Engineer: The site on this Burkholderiales toxin, a RelE/ParE family member from a type II toxin-antitoxin system, mixes greasy side chains with charged ones and exposed loop backbone. How does a nanobody cover such a surface while satisfying the polar groups it buries?

The target is: MKPIRRRPAAMDDMVRQVAYRRRAAGAASAARLVDEMAACLRSISEAPGAGSRRIGQLLGVADLQWKRVGATRLWFWYVDEPDFVDLIRLVSTDQLPRQAMLPSDWH

The starting nanobody is: EVQLVESGGGLVQPGGSLRLSCAASGFTFSIRTIGWFRQAPGQEREFVAWIRIEGGETYYSDSAKGRFTISRDNAKNTVYLQMNSLKPEDTGVYFCAKSTRYYAGEESFSSWGQGTQVTVSS

Analyst: We can compare each mutant with the baseline, the best design up to that point. Structures and verdicts on binding alike come from computation, not measurement. Numbering runs sequentially along each chain, without an antibody scheme.

Engineer: What does T28I/T100S do to the binder?

Analyst: Predicted binding is stronger, and the pair becomes the baseline. In CDR1, T28 lies against the target's L59 and W77, while I28 keeps only W77. In CDR3, S100 retains threonine's backbone hydrogen bond to target A62. Isoleucine may suit the greasy surroundings better, but neither swap can be credited alone.

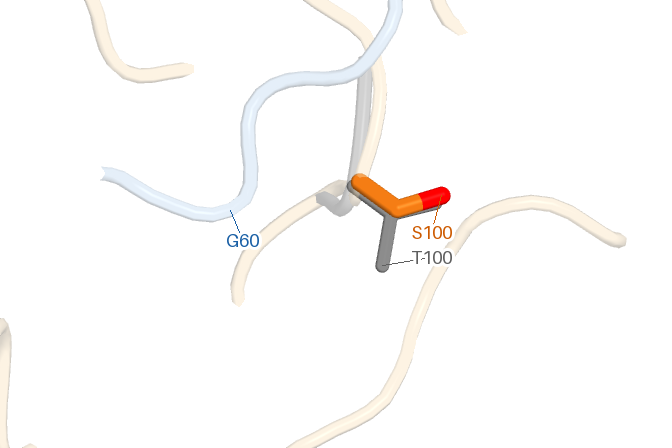
T100S is shown near target G60, with the old side chain gray, the new one orange and the target blue. Throughout, dashed lines are the polar contacts of just the one model drawn; only those that persist from model to model count as bonds in the text.

Engineer: What about I28Y on top of that?

Analyst: It strengthens predicted binding, so Y28 is carried forward. Where isoleucine meets only target W77, tyrosine spans L59, W77 and P97. The broad ring probably covers this hydrophobic patch more fully, outweighing the loss of hydrogen bonds from the binder's S30 and E54.

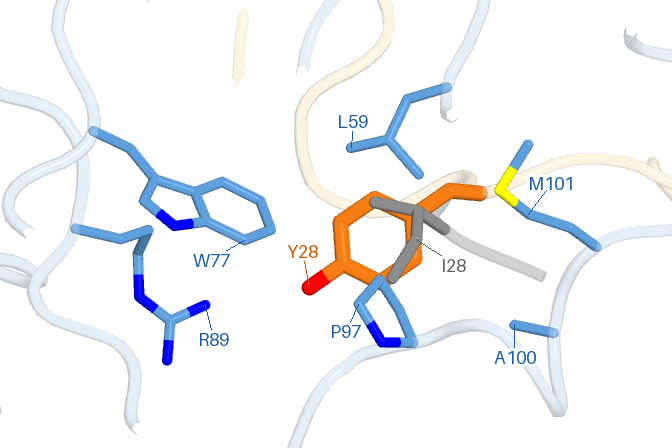
I28Y is shown with target L59, W77 and P97, the old binder laid onto the new pose.

Engineer: And Y28N?

Analyst: Predicted binding is far weaker. Asparagine gives up the ring's packing and only grazes target W77. The binder's S30 and E54 regain their hydrogen bonds, but these apparently cannot compensate for a short, polar amide facing a nonpolar surface.

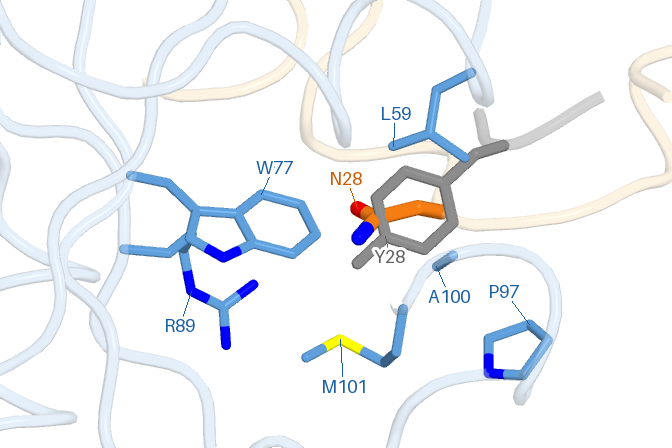
Y28N is shown beside target L59, W77 and P97.

Engineer: How does Y28F compare?

Analyst: Predicted binding is essentially unchanged, and the baseline keeps Y28. Phenylalanine still meets target W77, but trades L59 and P97 for V91, Q95 and L96. That suggests the ring matters more than tyrosine's hydroxyl, and that it can settle in more than one way.

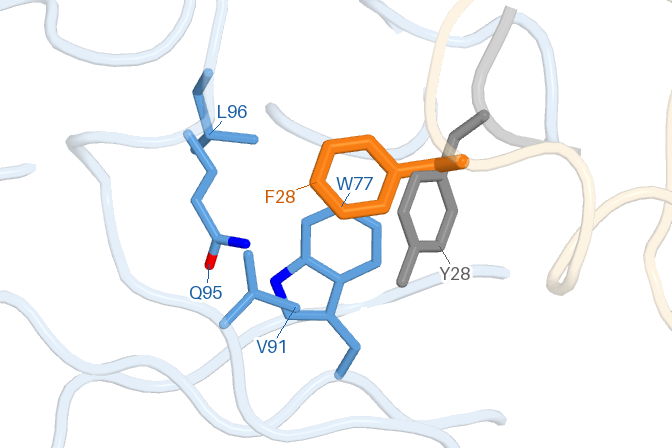
Y28F is shown with target W77, V91, Q95 and L96, the old binder laid onto the new pose.

Engineer: In CDR2, what comes of G56Q?

Analyst: This mutant has weaker predicted binding. Glycine brushes target R7, whereas glutamine finds no lasting partner. The contacts do little to explain the drop, though glycine may allow a loop shape that is harder for other residues to adopt.

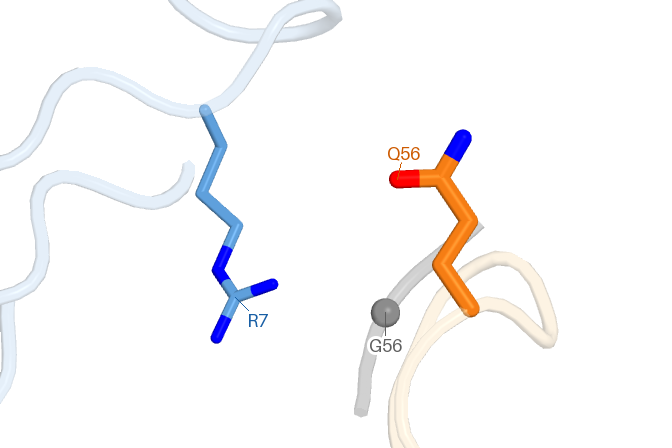
G56Q is shown near target R7.

Engineer: What happens with S100M in CDR3?

Analyst: Predicted binding weakens. Methionine preserves serine's backbone bond to target A62 and adds packing against G60, but the binder's R32 loses its contact with target V61. A longer side chain may disturb the fit along this target loop, so an added contact need not be a gain.

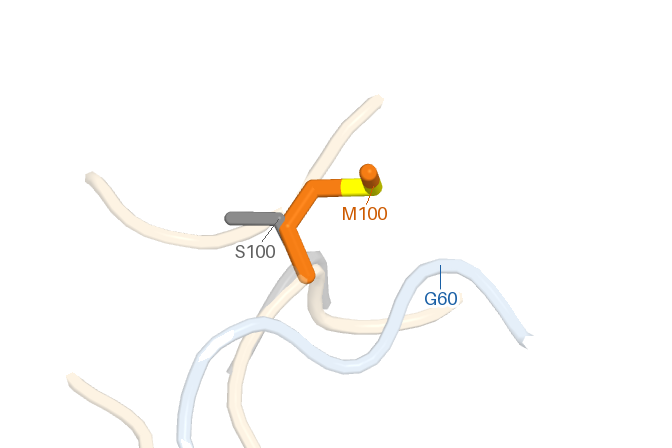
S100M is shown beside target G60.

Engineer: And the pair G26Y/S100F?

Analyst: Binding is predicted to be much weaker. Position 26 in CDR1 has no steady contact before or after. F100 leans on target V61 but loses the backbone bond to A62, the pose shifts, and binder Y102 loses hydrogen bonds to target R7 and D86. Crowding at 100 would agree with the methionine result, although G26Y may contribute.

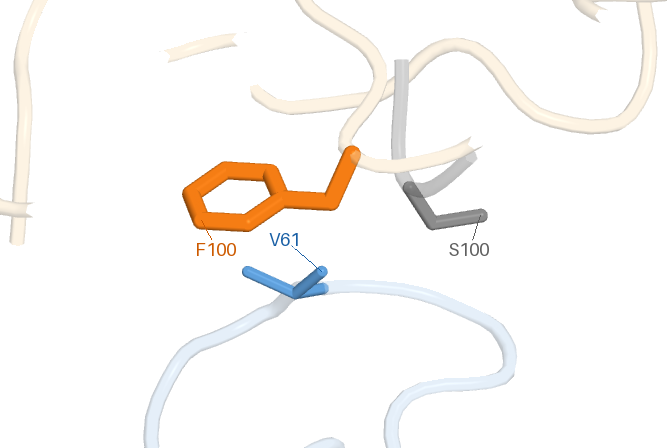
S100F is shown with target V61, the old binder laid onto the new pose.

Engineer: Next door, what does R101S do?

Analyst: It makes predicted binding far weaker. Arginine rests against target D63, while serine only skims V61, A62 and D63. The likely cost is both reach and a positive charge beside an acidic residue.

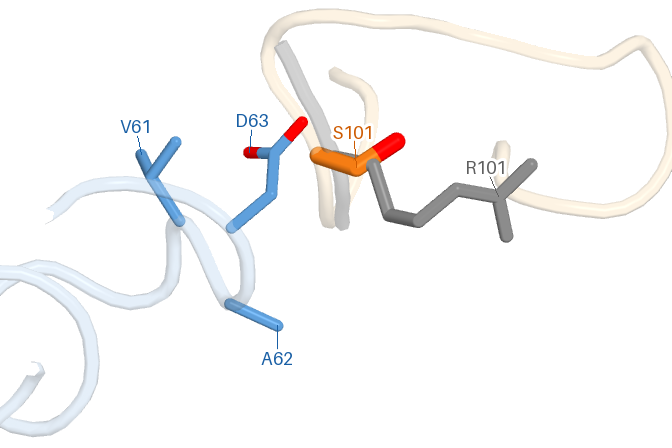
R101S is shown with target V61, A62 and D63.

Engineer: How does Y28T/Y103R fare?

Analyst: Predicted binding is much weaker. In the baseline, Y28 covers the patch around target W77, and Y103 in CDR3 lies against target E81 and P82 while its backbone bonds to D63. The mutant cannot be placed reliably, so its contacts are unknown and the loss cannot be divided between the swaps.

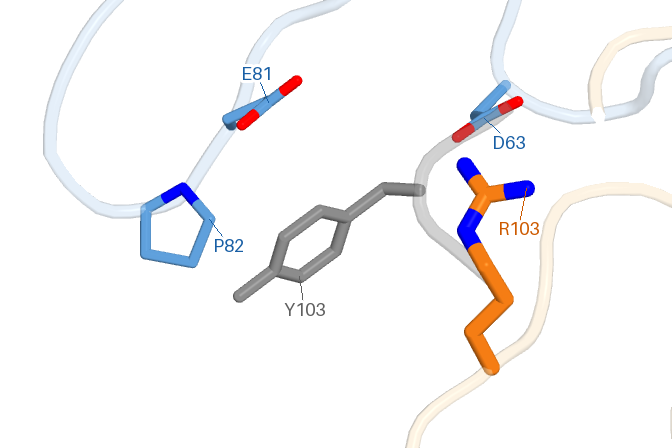
Y103R is shown with target D63, E81 and P82, the mutant laid onto the baseline pose.

Engineer: What about Y28R by itself?

Analyst: The prediction is far weaker binding. The pose moves, and arginine lies against target L102 and D105 instead of L59, W77 and P97. Size alone seems insufficient here, presumably because a charged tip is costly to bury on a hydrophobic patch.

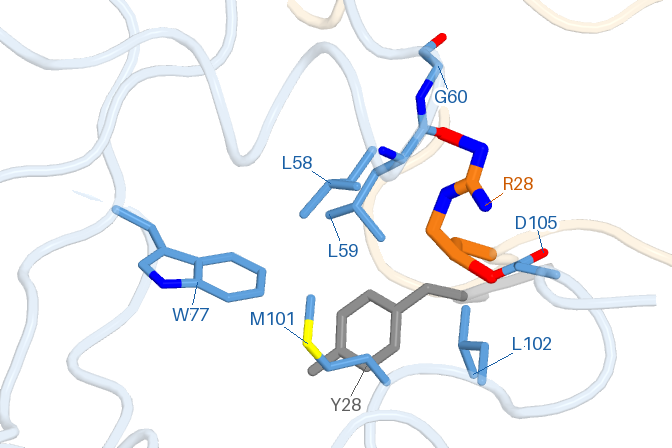
Y28R is shown among target L59, W77, L102 and D105.

Engineer: And Y28V?

Analyst: Predicted binding is weaker with valine. It holds none of tyrosine's target contacts steadily, and the binder shifts. Valine is nonpolar, but probably too short to reach across the surface that the ring covers.

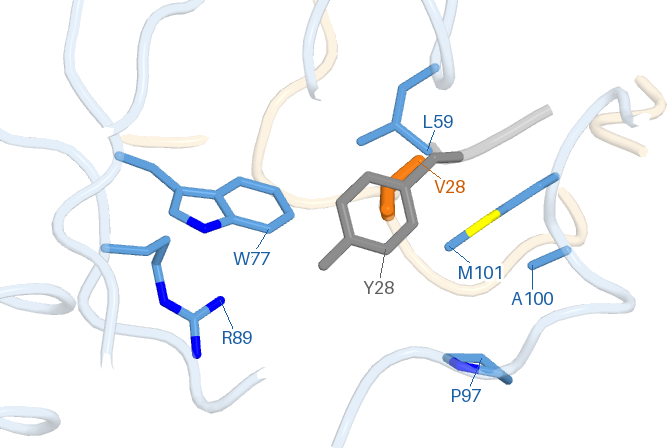
Y28V is shown near target L59, W77 and P97.

Engineer: What does F27K do, one position earlier in CDR1?

Analyst: It weakens predicted binding sharply. F27 has no steady target contact in the baseline, and the mutant has no dependable pose, so contacts don't explain this. The phenylalanine may support the shape of CDR1 in a way that a flexible, charged lysine cannot.

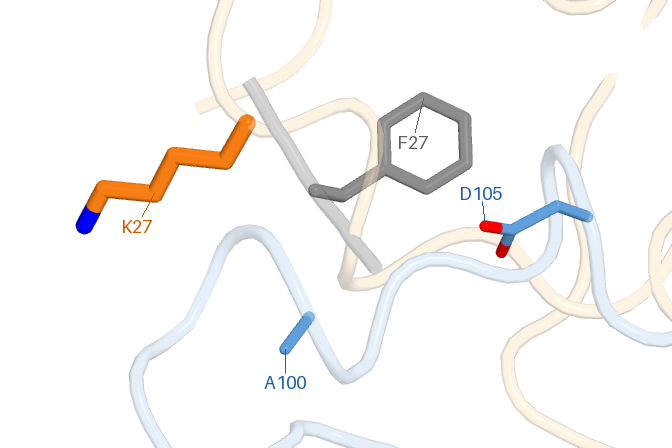
F27K is shown with target A100 and D105.

Engineer: How about Y28T/Y103S?

Analyst: Predicted binding comes out far weaker. The swaps remove the ring facing target L59, W77 and P97 and the one facing E81 and P82, and no trustworthy pose emerges. This echoes Y28T/Y103R, but since both mutants carry Y28T, neither isolates position 103.

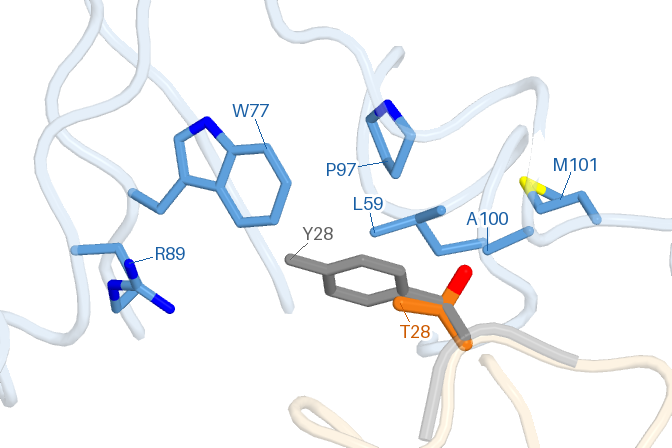
Y28T is shown with target L59, W77 and P97, the mutant laid onto the baseline pose.

Engineer: What is the effect of R32I in CDR1?

Analyst: Weaker binding is predicted. Arginine hydrogen-bonds to the backbone of target L59 and lies along V61. Isoleucine's side chain cannot form that bond and hardly reaches V61. The pose shifts, and a new bond from binder K98 to the backbone of target G60 apparently does not make up the difference.

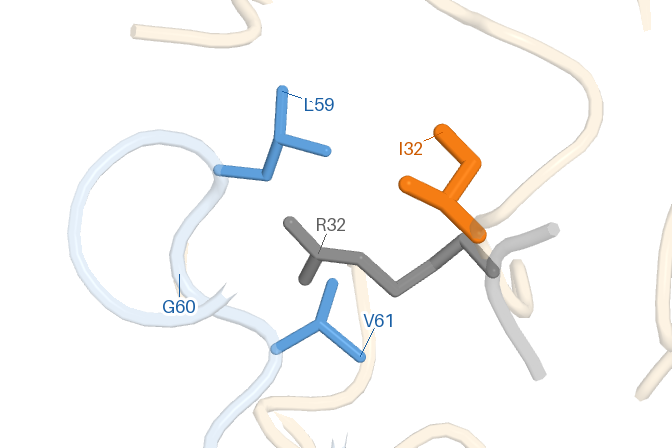
R32I is shown beside target L59, G60 and V61.

Engineer: And Y102G in CDR3?

Analyst: Predicted binding becomes much weaker. Y102 sits against target V79, D86 and I88, hydrogen-bonds to R7 and D86, and bonds through its backbone to D63. With glycine, the binder's placement is uncertain. Losing the ring and hydroxyl probably removes an anchor suited to this mixed surface, and may also loosen the loop.

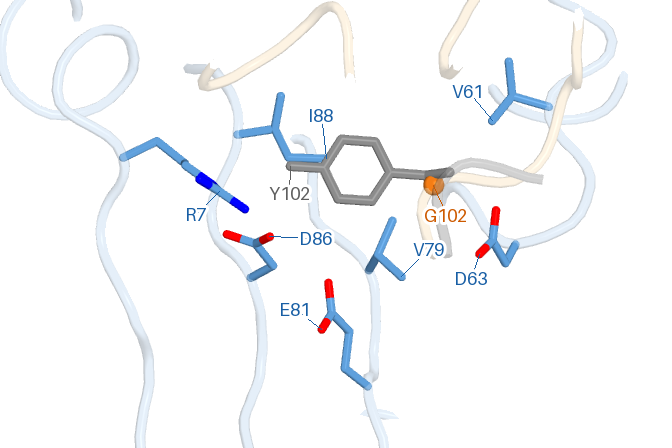
Y102G is shown with target R7, D63, V79, D86 and I88, the mutant laid onto the baseline pose.

Engineer: What does Y28L/S30W give?

Analyst: Predicted binding is stronger, and both swaps enter the baseline. L28 keeps target L59 and W77 but lets go of P97. Where S30 only grazes target R89, tryptophan spreads across W77, I88, R89 and V91. That wider nonpolar coverage plausibly outweighs binder R52's lost salt bridges to target E81 and D86, though neither swap appears alone.

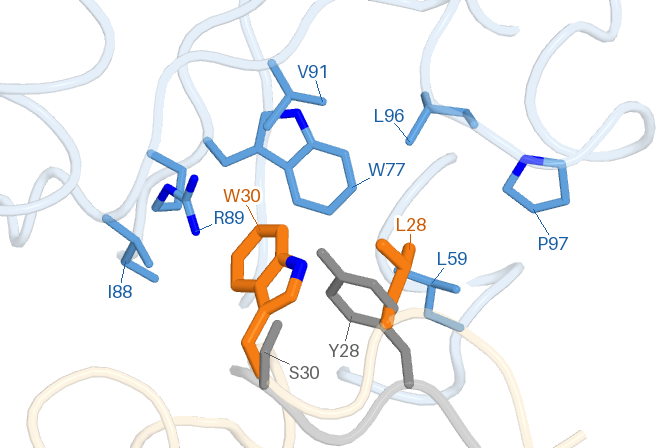
Y28L/S30W is shown with target L59, W77, I88, R89, V91 and P97.

Engineer: Which design ranks highest overall?

Analyst: That one, which differs from the start by T28L/S30W/T100S. Its predicted binding is far stronger than the start's, and its interface is modelled with confidence.

Its sequence is: EVQLVESGGGLVQPGGSLRLSCAASGFLFWIRTIGWFRQAPGQEREFVAWIRIEGGETYYSDSAKGRFTISRDNAKNTVYLQMNSLKPEDTGVYFCAKSSRYYAGEESFSSWGQGTQVTVSS

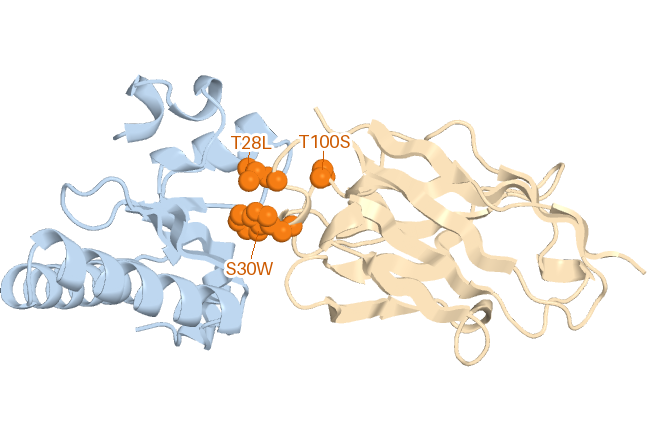
The whole final complex is shown with the target pale blue, the binder pale orange and the T28L/S30W/T100S side chains as orange spheres.

Engineer: So what does this target want from a binder?

Analyst: The predictions favor broad hydrophobic cover around target W77, supplied by CDR1. That means an aromatic ring at binder position 28, or leucine there together with W30, with I31 alongside. They also favor keeping F27, and R32 to bond with the backbone of target L59.

In CDR3, they favor a small residue at 100 with its backbone paired to target A62, and R101 against target D63. The binder's Y102 and Y103 both bond through their backbones to D63. The first covers target V79 and I88, and the second meets V79, E81, F84 and D86, although its separate contribution is less certain.

They disfavor short or charged side chains at binder position 28, lysine at 27, isoleucine at 32, glutamine in place of G56, bulk at 100, and trimming away the side chains at 101 or 102.